An arginine on a surface loop is the landmark of this site on the peptidase inhibitor clitocypin protein from Rhizoctonia solani AG-3. Around it lie loop prolines, a methionine and short strands bearing polar side chains. The binder is a helical minibinder of 74 residues. Nothing here has been tested at the bench: all structures and effects on binding are model predictions.

Target sequence: MSLPQAGFYNLRITSSNDPGISPVGGMYATGQTTGNVVRLAALGNVNPEDRQVWQVDYTGEDTIIIQAAGTNDPMTFMHCNQVEDGEPIILGRPTAFTANRIQNEAGLDVISLTLKRTGVVFYAGQNQDNIMVLTADPEVDIPAWLFVSTSPE

Starting binder: MFEEIEKVFEEVLEEALSFEDVEDAQDFLVENREKLLDKYEDSREAKKLIKKLFYAGARIVAKEILKRQEEAAQ

The predicted pose of the binder on its target:
């Protein structure tokens, strides 16, 4: 089963109920500096210090760490201080997420990023302010990501 | 000067890889990065090398420690 290979990606937010992914537009995981939340923003229309390219590496068969590319700050991994509903994902020390291949409503393969705590599965998605957050056991619409291959620059 | 930086980095990397907890290892890396940046604060090229090494080092240490934890849990 093909999870994305280790490499460099733009991470476009989507969900299990998205009936299709338009080739134009989209909102992408966008980091700034250590300690700040990862937010969603349109590709390319960001401040110079913003990072939309992520280096993905595997720490197990289906576990990954995700580090902002193009920075020389070592603590720019996607990180959760706690595994709780609504917890923001920030840039910091590495958190290993489980990558899961799922199908959206149109039958397209997308990737969920999950953490578990006490039998509850938390999915990386976004809140109403376009901040990347954990969502506990979503009932209807599972947050997911399209890994769009790119170069490190 | 660059050979000294690389030697110190290799020693720091080796010690960081001995940590059991990835967060402690990352804190150790950051502490030593700041020490080197302070030592070479007057050299842009030295600071550039230090930043590049520790950026890559953080990923190397994270991968190895988290991989060991995954293997131990099986």
């Amino acid at each position: 089963m093909s999870l994305p290979q280790a490499g460099f990606y733009n991470l476009r937010i989507t969900s299990s109920n998205d009936p299709g992914i338009s080739p134009v537009g989209g909102m992408y995981a966008t980091g700034q500096t250590t300690g700040n939340v990862v937010r969603l923003a349109a590709l390319g229309n960001v401040n110079p210090e913003d990072r939309q390219v992520w280096q993905v590496d595997y720490t197990g068969e289906d576990t990954i760490i995700i580090q902002a590319a193009g920075t020389n700050d070592p603590m720019t991994f996607m990180h959760c201080n706690q595994v709780e509903d609504g917890e923001p994902i920030i840039l910091g020390r590495p958190t290993a997420f489980t990558a899961n291949r799922i199908q959206n409503e149109a039958g397209l393969d997308v990737i969920s990023l999950t953490l578990k705590r006490t039998g509850v599965v938390f999915y990386a998605g976004q809140n109403q302010d376009n901040i990347m957050v954990l969502t506990a056991d979503p009932e209807v619409d599972i947050p997911a990501w399209l890994f769009v291959s790119t170069s490190p620059e | 000067m660059f050979e000294e930086i690389e030697k110190v980095f290799e020693e720091v990397l080796e010690e960081a890889l001995s940590f059991e907890d990835v967060e402690d290892a990352q804190d150790f890396l950051v502490e030593n990065r700041e020490k080197l940046l302070d030592k070479y604060e007057d050299s842009r090229e030295a600071k550039k090398l230090i930043k590049k090494l520790f950026y890559a080092g953080a990923r190397i240490v994270a991968k190895e420690i988290l991989k060991r934890q995954e293997e131990a849990a099986q």

Initially, the binder's helix 2 faces that arginine, R93, and the target's M75 and P94. Helix 3 runs past the target's N72 loop and across its strands to T59. Each round is made on, and compared with, the best design so far, called the incumbent.

Round 1 combines F54Q and Y55L, and the predicted effect is strongly negative. The binder's Y55 rests against target Q67, T71 and N72 and hydrogen-bonds to the backbone of A68, while its F54 only grazes target P74. The variant cannot be placed reliably. Losing a ring and its hydrogen bond at 55 is a plausible cause, although the substitutions are not separated.

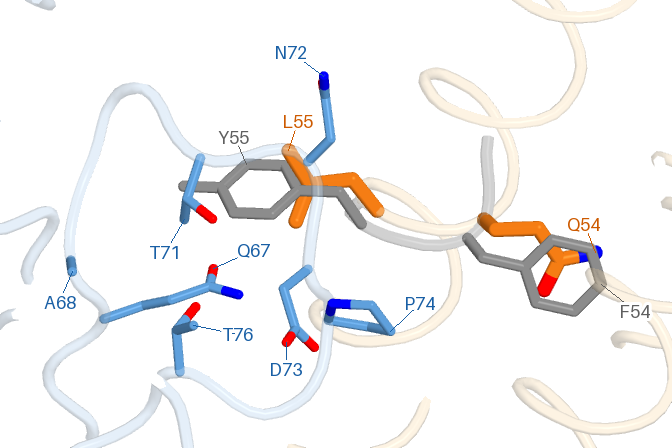
Y55L and F54Q near target Q67, A68, T71, N72 and P74, with old side chains gray, new ones orange and target residues blue. Dashes in these pictures mark polar contacts in a single prediction; the text goes by what most predictions agree on, which may be fewer bonds.

Round 2, R33Y with A58P, ranks far lower. In the incumbent, binder R33 hydrogen-bonds to the backbone of target N72 and lies against P74, and binder A58 fits against target P74 and F77. No dependable binding arrangement emerges for the variant. Tyrosine may be a poor substitute for the flexible arginine, and proline may distort helix 3.

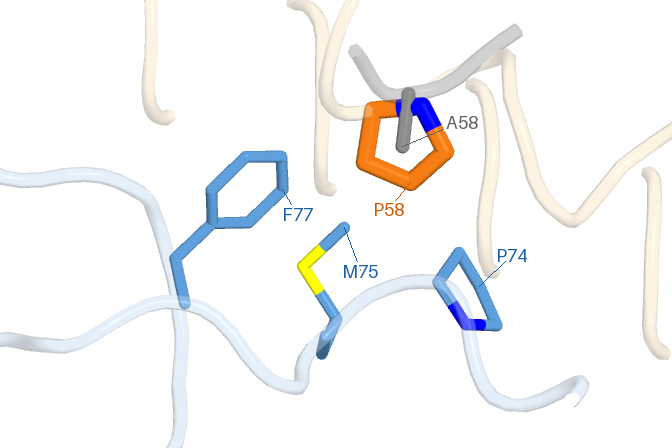
A58P, laid onto the incumbent's pose, beside target P74, M75 and F77.

In round 3, R59L alone has a large negative predicted effect. The binder's R59, on helix 3, hydrogen-bonds to target Q55 and Q67 and forms a salt bridge with D57. Leucine can do neither, and the variant's position on the target becomes uncertain. This design apparently depends on that polar network.

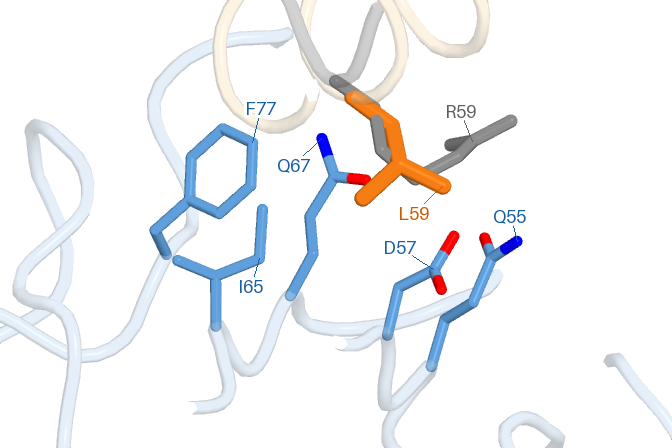
R59L among target Q55, D57, I65, Q67 and F77.

Round 4 tests A58P by itself, and it ranks lower. The proline still touches target P74 but loses F77. Contacts on helix 2 also rearrange: binder V30 leaves target M75, binder R33 loses its hydrogen bond to N72, and binder Q26 moves from P94 toward P74 and R93. Proline lacks the backbone NH that a helix uses, so it may shift how both helices sit.

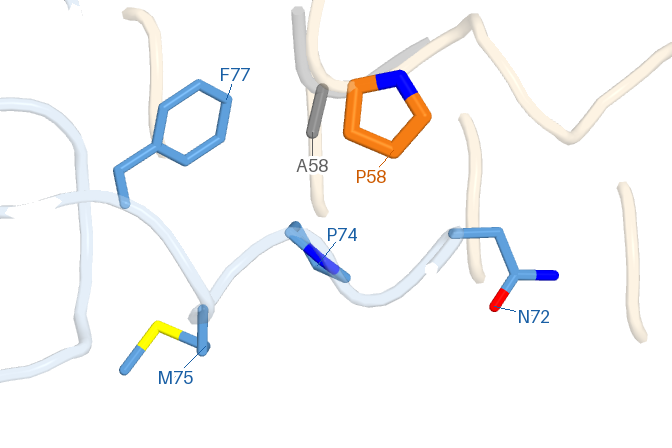
A58P with target N72, P74, M75 and F77.

With V30L and K67N in round 5, the predicted effect is positive. On helix 2, leucine keeps valine's contact with target M75 and offers it more nonpolar surface. On helix 3, asparagine settles against target T59, which the lysine hardly reached, and binder K63 gains a salt bridge with target D57. Either substitution could be responsible, and both enter the incumbent.

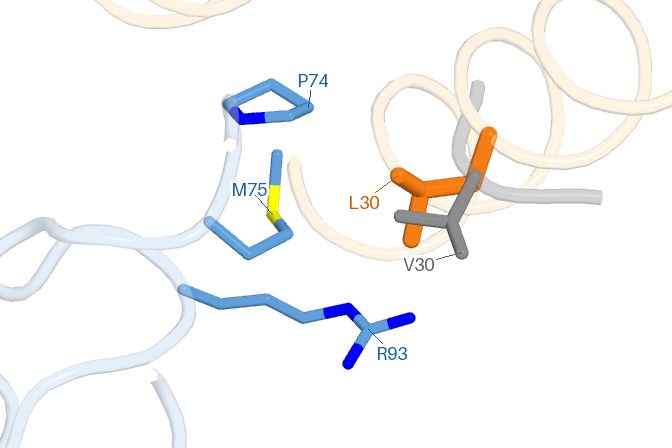
V30L beside target P74, M75 and R93.

Round 6 pairs F54Y with L66A and ranks much lower. The binder's F54 has only a glancing contact with target P74, whereas its L66 leans on target T59. The variant has no trustworthy placement. Alanine may leave a gap at T59, or the added tyrosine hydroxyl may be poorly accommodated.

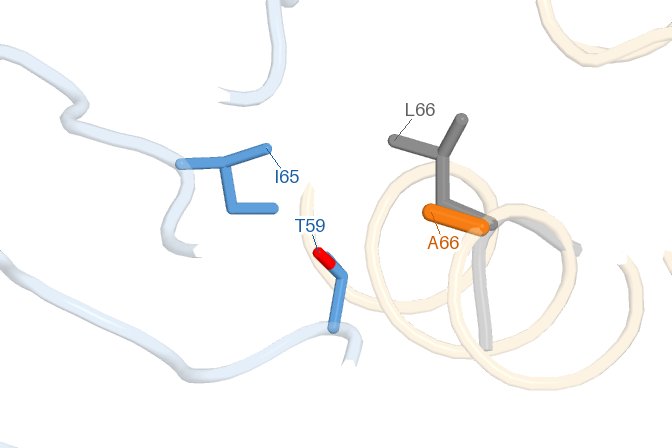
L66A, laid onto the incumbent's pose, near target T59 and I65.

E23D, in round 7, ranks higher and is carried forward. In the incumbent, the glutamate on helix 2 merely rests against target R93. Aspartate forms a salt bridge with that arginine, and a backbone hydrogen bond also joins the two residues. The charge is unchanged, so the benefit probably comes from geometry, with the shorter side chain letting R93 approach the helix.

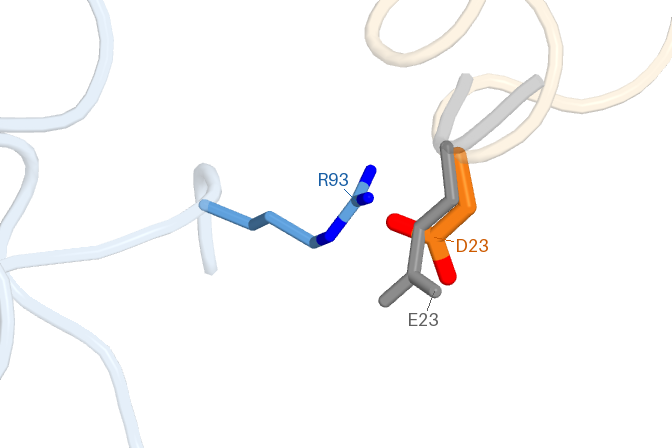
E23D next to target R93.

For D23S and R59H together in round 8, the predicted effect is sharply negative. Binder S23 keeps the backbone hydrogen bond to target R93 but cannot form the salt bridge. Binder H59 hydrogen-bonds to target Q55, D57 and Q67, yet loses the salt bridge to D57 and the contact with F77, which binder A58 also leaves. Despite a few new contacts nearby, losing charge pairs on both helices may be too costly. Each substitution's share is unknown.

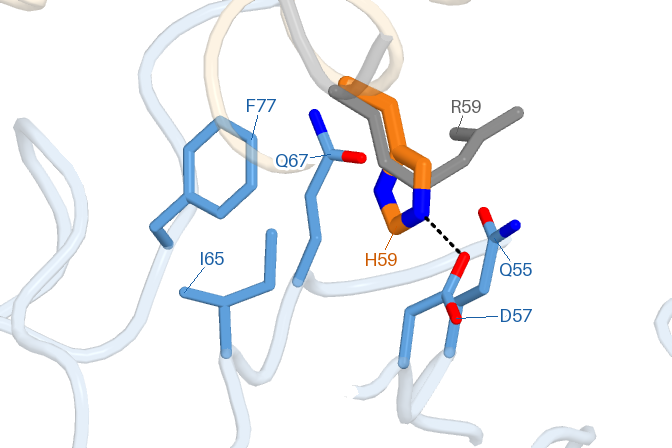
R59H facing target Q55, D57, I65, Q67 and F77.

Round 9 brings K52Q and F54I, and the ranking is essentially unchanged. The binder's K52 only brushes target N72, and glutamine has no lasting contact there. Isoleucine at 54 sits more firmly against target P74 than phenylalanine does, and binder N67 gains a hydrogen bond to the backbone of target T59. These additions bring no clear benefit, and the incumbent stays.

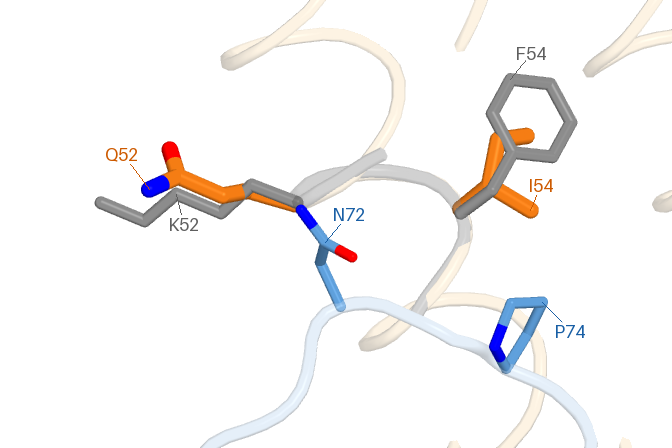
F54I and K52Q near target N72 and P74.

The round 10 variant, Q26R with N67M, ranks far below the incumbent. Arginine at binder position 26 keeps target M75 and forms a salt bridge with D73, but gives up P94. Target R93 loses its backbone hydrogen bond with binder D23 and its salt bridge with binder D27, while binder L30 slides off M75 toward D73 and P74. Binder M67 scarcely reaches target T59. One reading is that a positive charge so near R93 displaces helix 2, though the methionine may contribute.

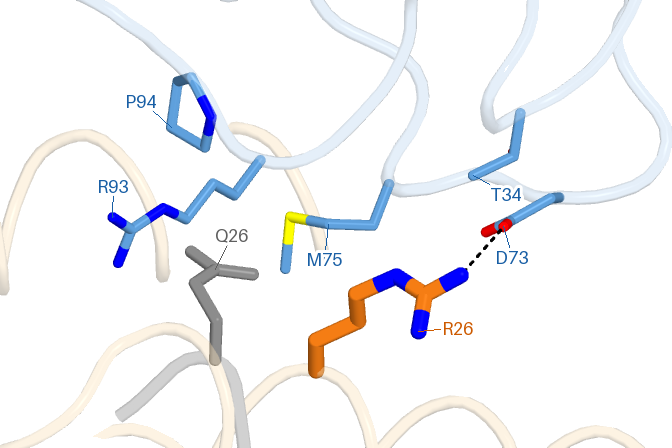
Q26R among target D73, M75, R93 and P94.

Round 11 introduces Q26M and Y55H, with a positive predicted effect. Binder M26 covers target M75 and P94 as glutamine did, with a nonpolar side chain that should suit them better. Binder H55 preserves the hydrogen bonds with target Q67 and the A68 backbone, adds one to T71, and trades contact with N72 for P74. Binder R33 also regains its hydrogen bond to the N72 backbone. The credit cannot be divided, and both substitutions join the incumbent.

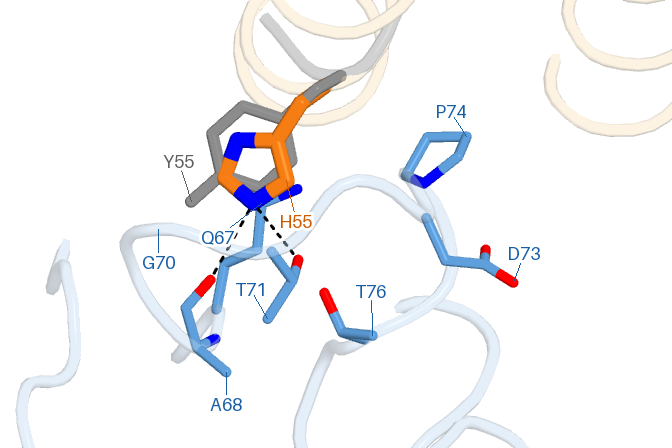
Y55H beside target Q67, A68, T71 and P74.

In round 12, D23P plus E70D has a roughly neutral predicted effect, and neither is kept. Binder P23 loses the salt bridge to target R93 but retains the backbone hydrogen bond, and binder V22 comes to touch target P94. At binder position 70, glutamate sits near the like charge of target D62, whereas aspartate rests against G60. Either the salt bridge at 23 is dispensable here or the other changes offset its loss.

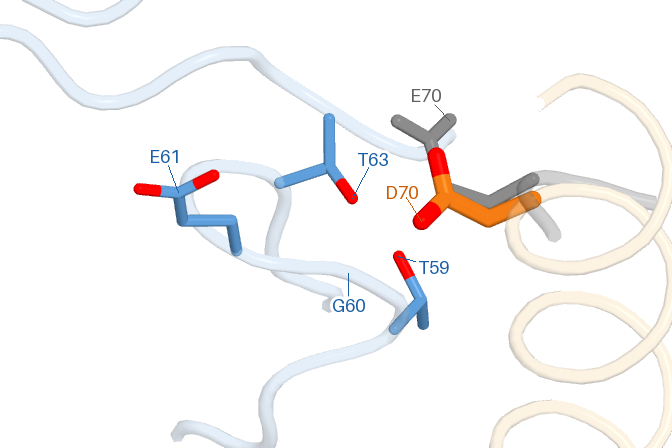
E70D near target T59, G60, E61 and T63.

K51N, the substitution in round 13, ranks about level with the incumbent and is not adopted. Lysine and asparagine at this helix 3 position both lie against target N72, suggesting that the charge matters little. The hydrogen bond from binder R33 to the N72 backbone disappears without evident cost.

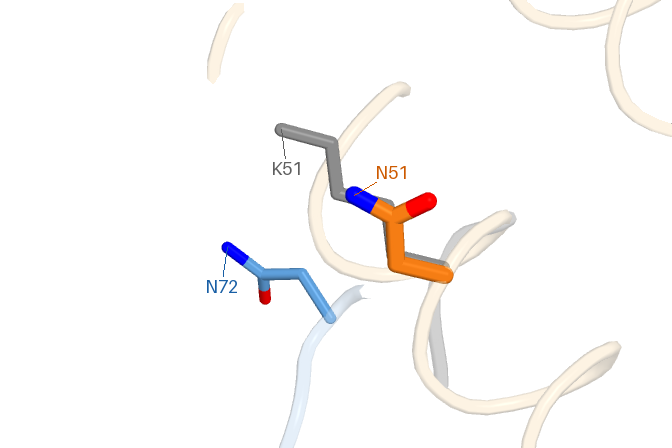
K51N beside target N72.

Round 14 returns to R59L, now with L66I, and the ranking barely moves. Binder L59 gives up arginine's hydrogen bonds and salt bridge, instead nestling against target Q55, I65 and F77. Binder I66 keeps target T59 and adds P94, while binder E70 moves away from target D62 to hydrogen-bond with T63. The contrast with round 3 suggests that L66I, the substitutions adopted since then, or both make leucine tolerable. The incumbent is retained.

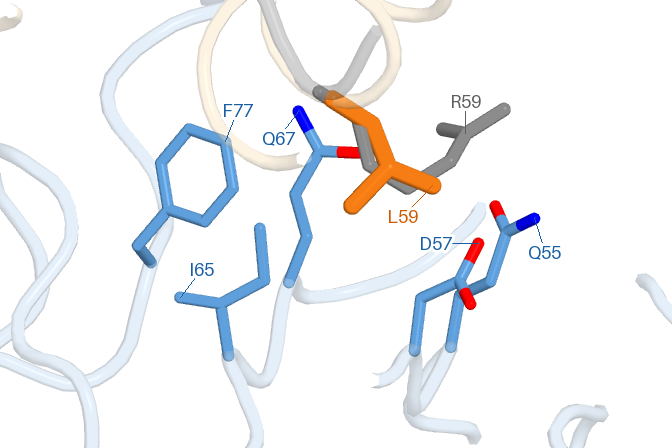
R59L with target Q55, D57, I65, Q67 and F77.

With L66F in round 15, the predicted effect is negligible. Leucine at this binder position touches target T59, and phenylalanine extends to I65, P94, T95 and A96 as well. There is evidently room for a ring, but the contacts do not explain why the wider coverage gives no advantage. Leucine stays.

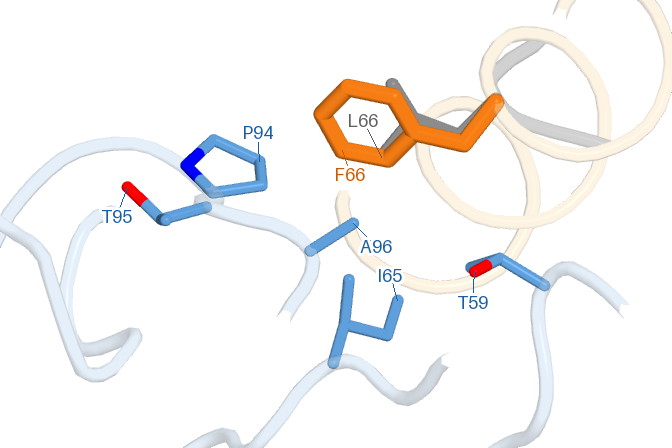
L66F among target T59, I65, P94, T95 and A96.

Round 16 tries N67R, which ranks neither appreciably higher nor lower. Binder R67 still lies against target T59 but lacks asparagine's hydrogen bond to its backbone. That bond seems to add little, and the incumbent stands.

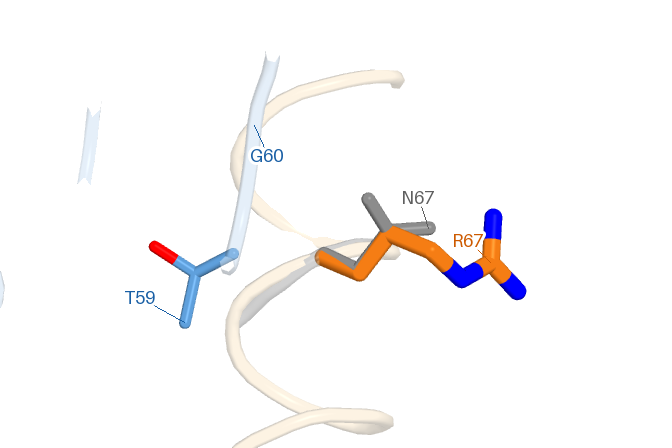
N67R near target T59 and G60.

The best design overall is the one from round 11, carrying E23D, Q26M, V30L, Y55H and K67N. It ranks far higher than the start, and its interface is predicted with confidence.

Final binder: MFEEIEKVFEEVLEEALSFEDVDDAMDFLLENREKLLDKYEDSREAKKLIKKLFHAGARIVAKEILNRQEEAAQ

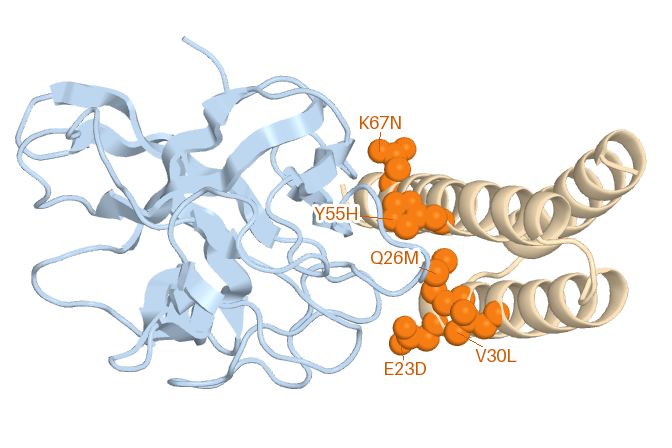
The final complex, with the target pale blue, the binder pale orange and side chains that differ from the start as orange spheres.

On helix 2, the predictions favor acidic residues at binder positions 23 and 27 facing target R93. Aspartate is preferred to glutamate at 23, although proline is tolerated in one combination. They also favor nonpolar side chains at binder positions 26 and 30, methionine and leucine in the best design, over the target's P74, M75 and P94.

On helix 3, the favored design has a hydrogen-bonding ring at binder position 55 for target Q67, A68 and T71, and a small alanine at 58 against P74 and F77. Arginine at binder position 59 is the safest partner for target Q55, D57 and Q67, since leucine holds up in only one setting. Near target T59, the binder does well with a sizeable hydrophobic residue at 66 and asparagine or arginine at 67. Binder positions 51 and 52 appear permissive.

The predictions argue directly against proline at 58. More tentatively, because these were only tried in pairs, they discourage arginine at 26, leucine at 55, alanine at 66, and removing the charges at 23 and 59 together.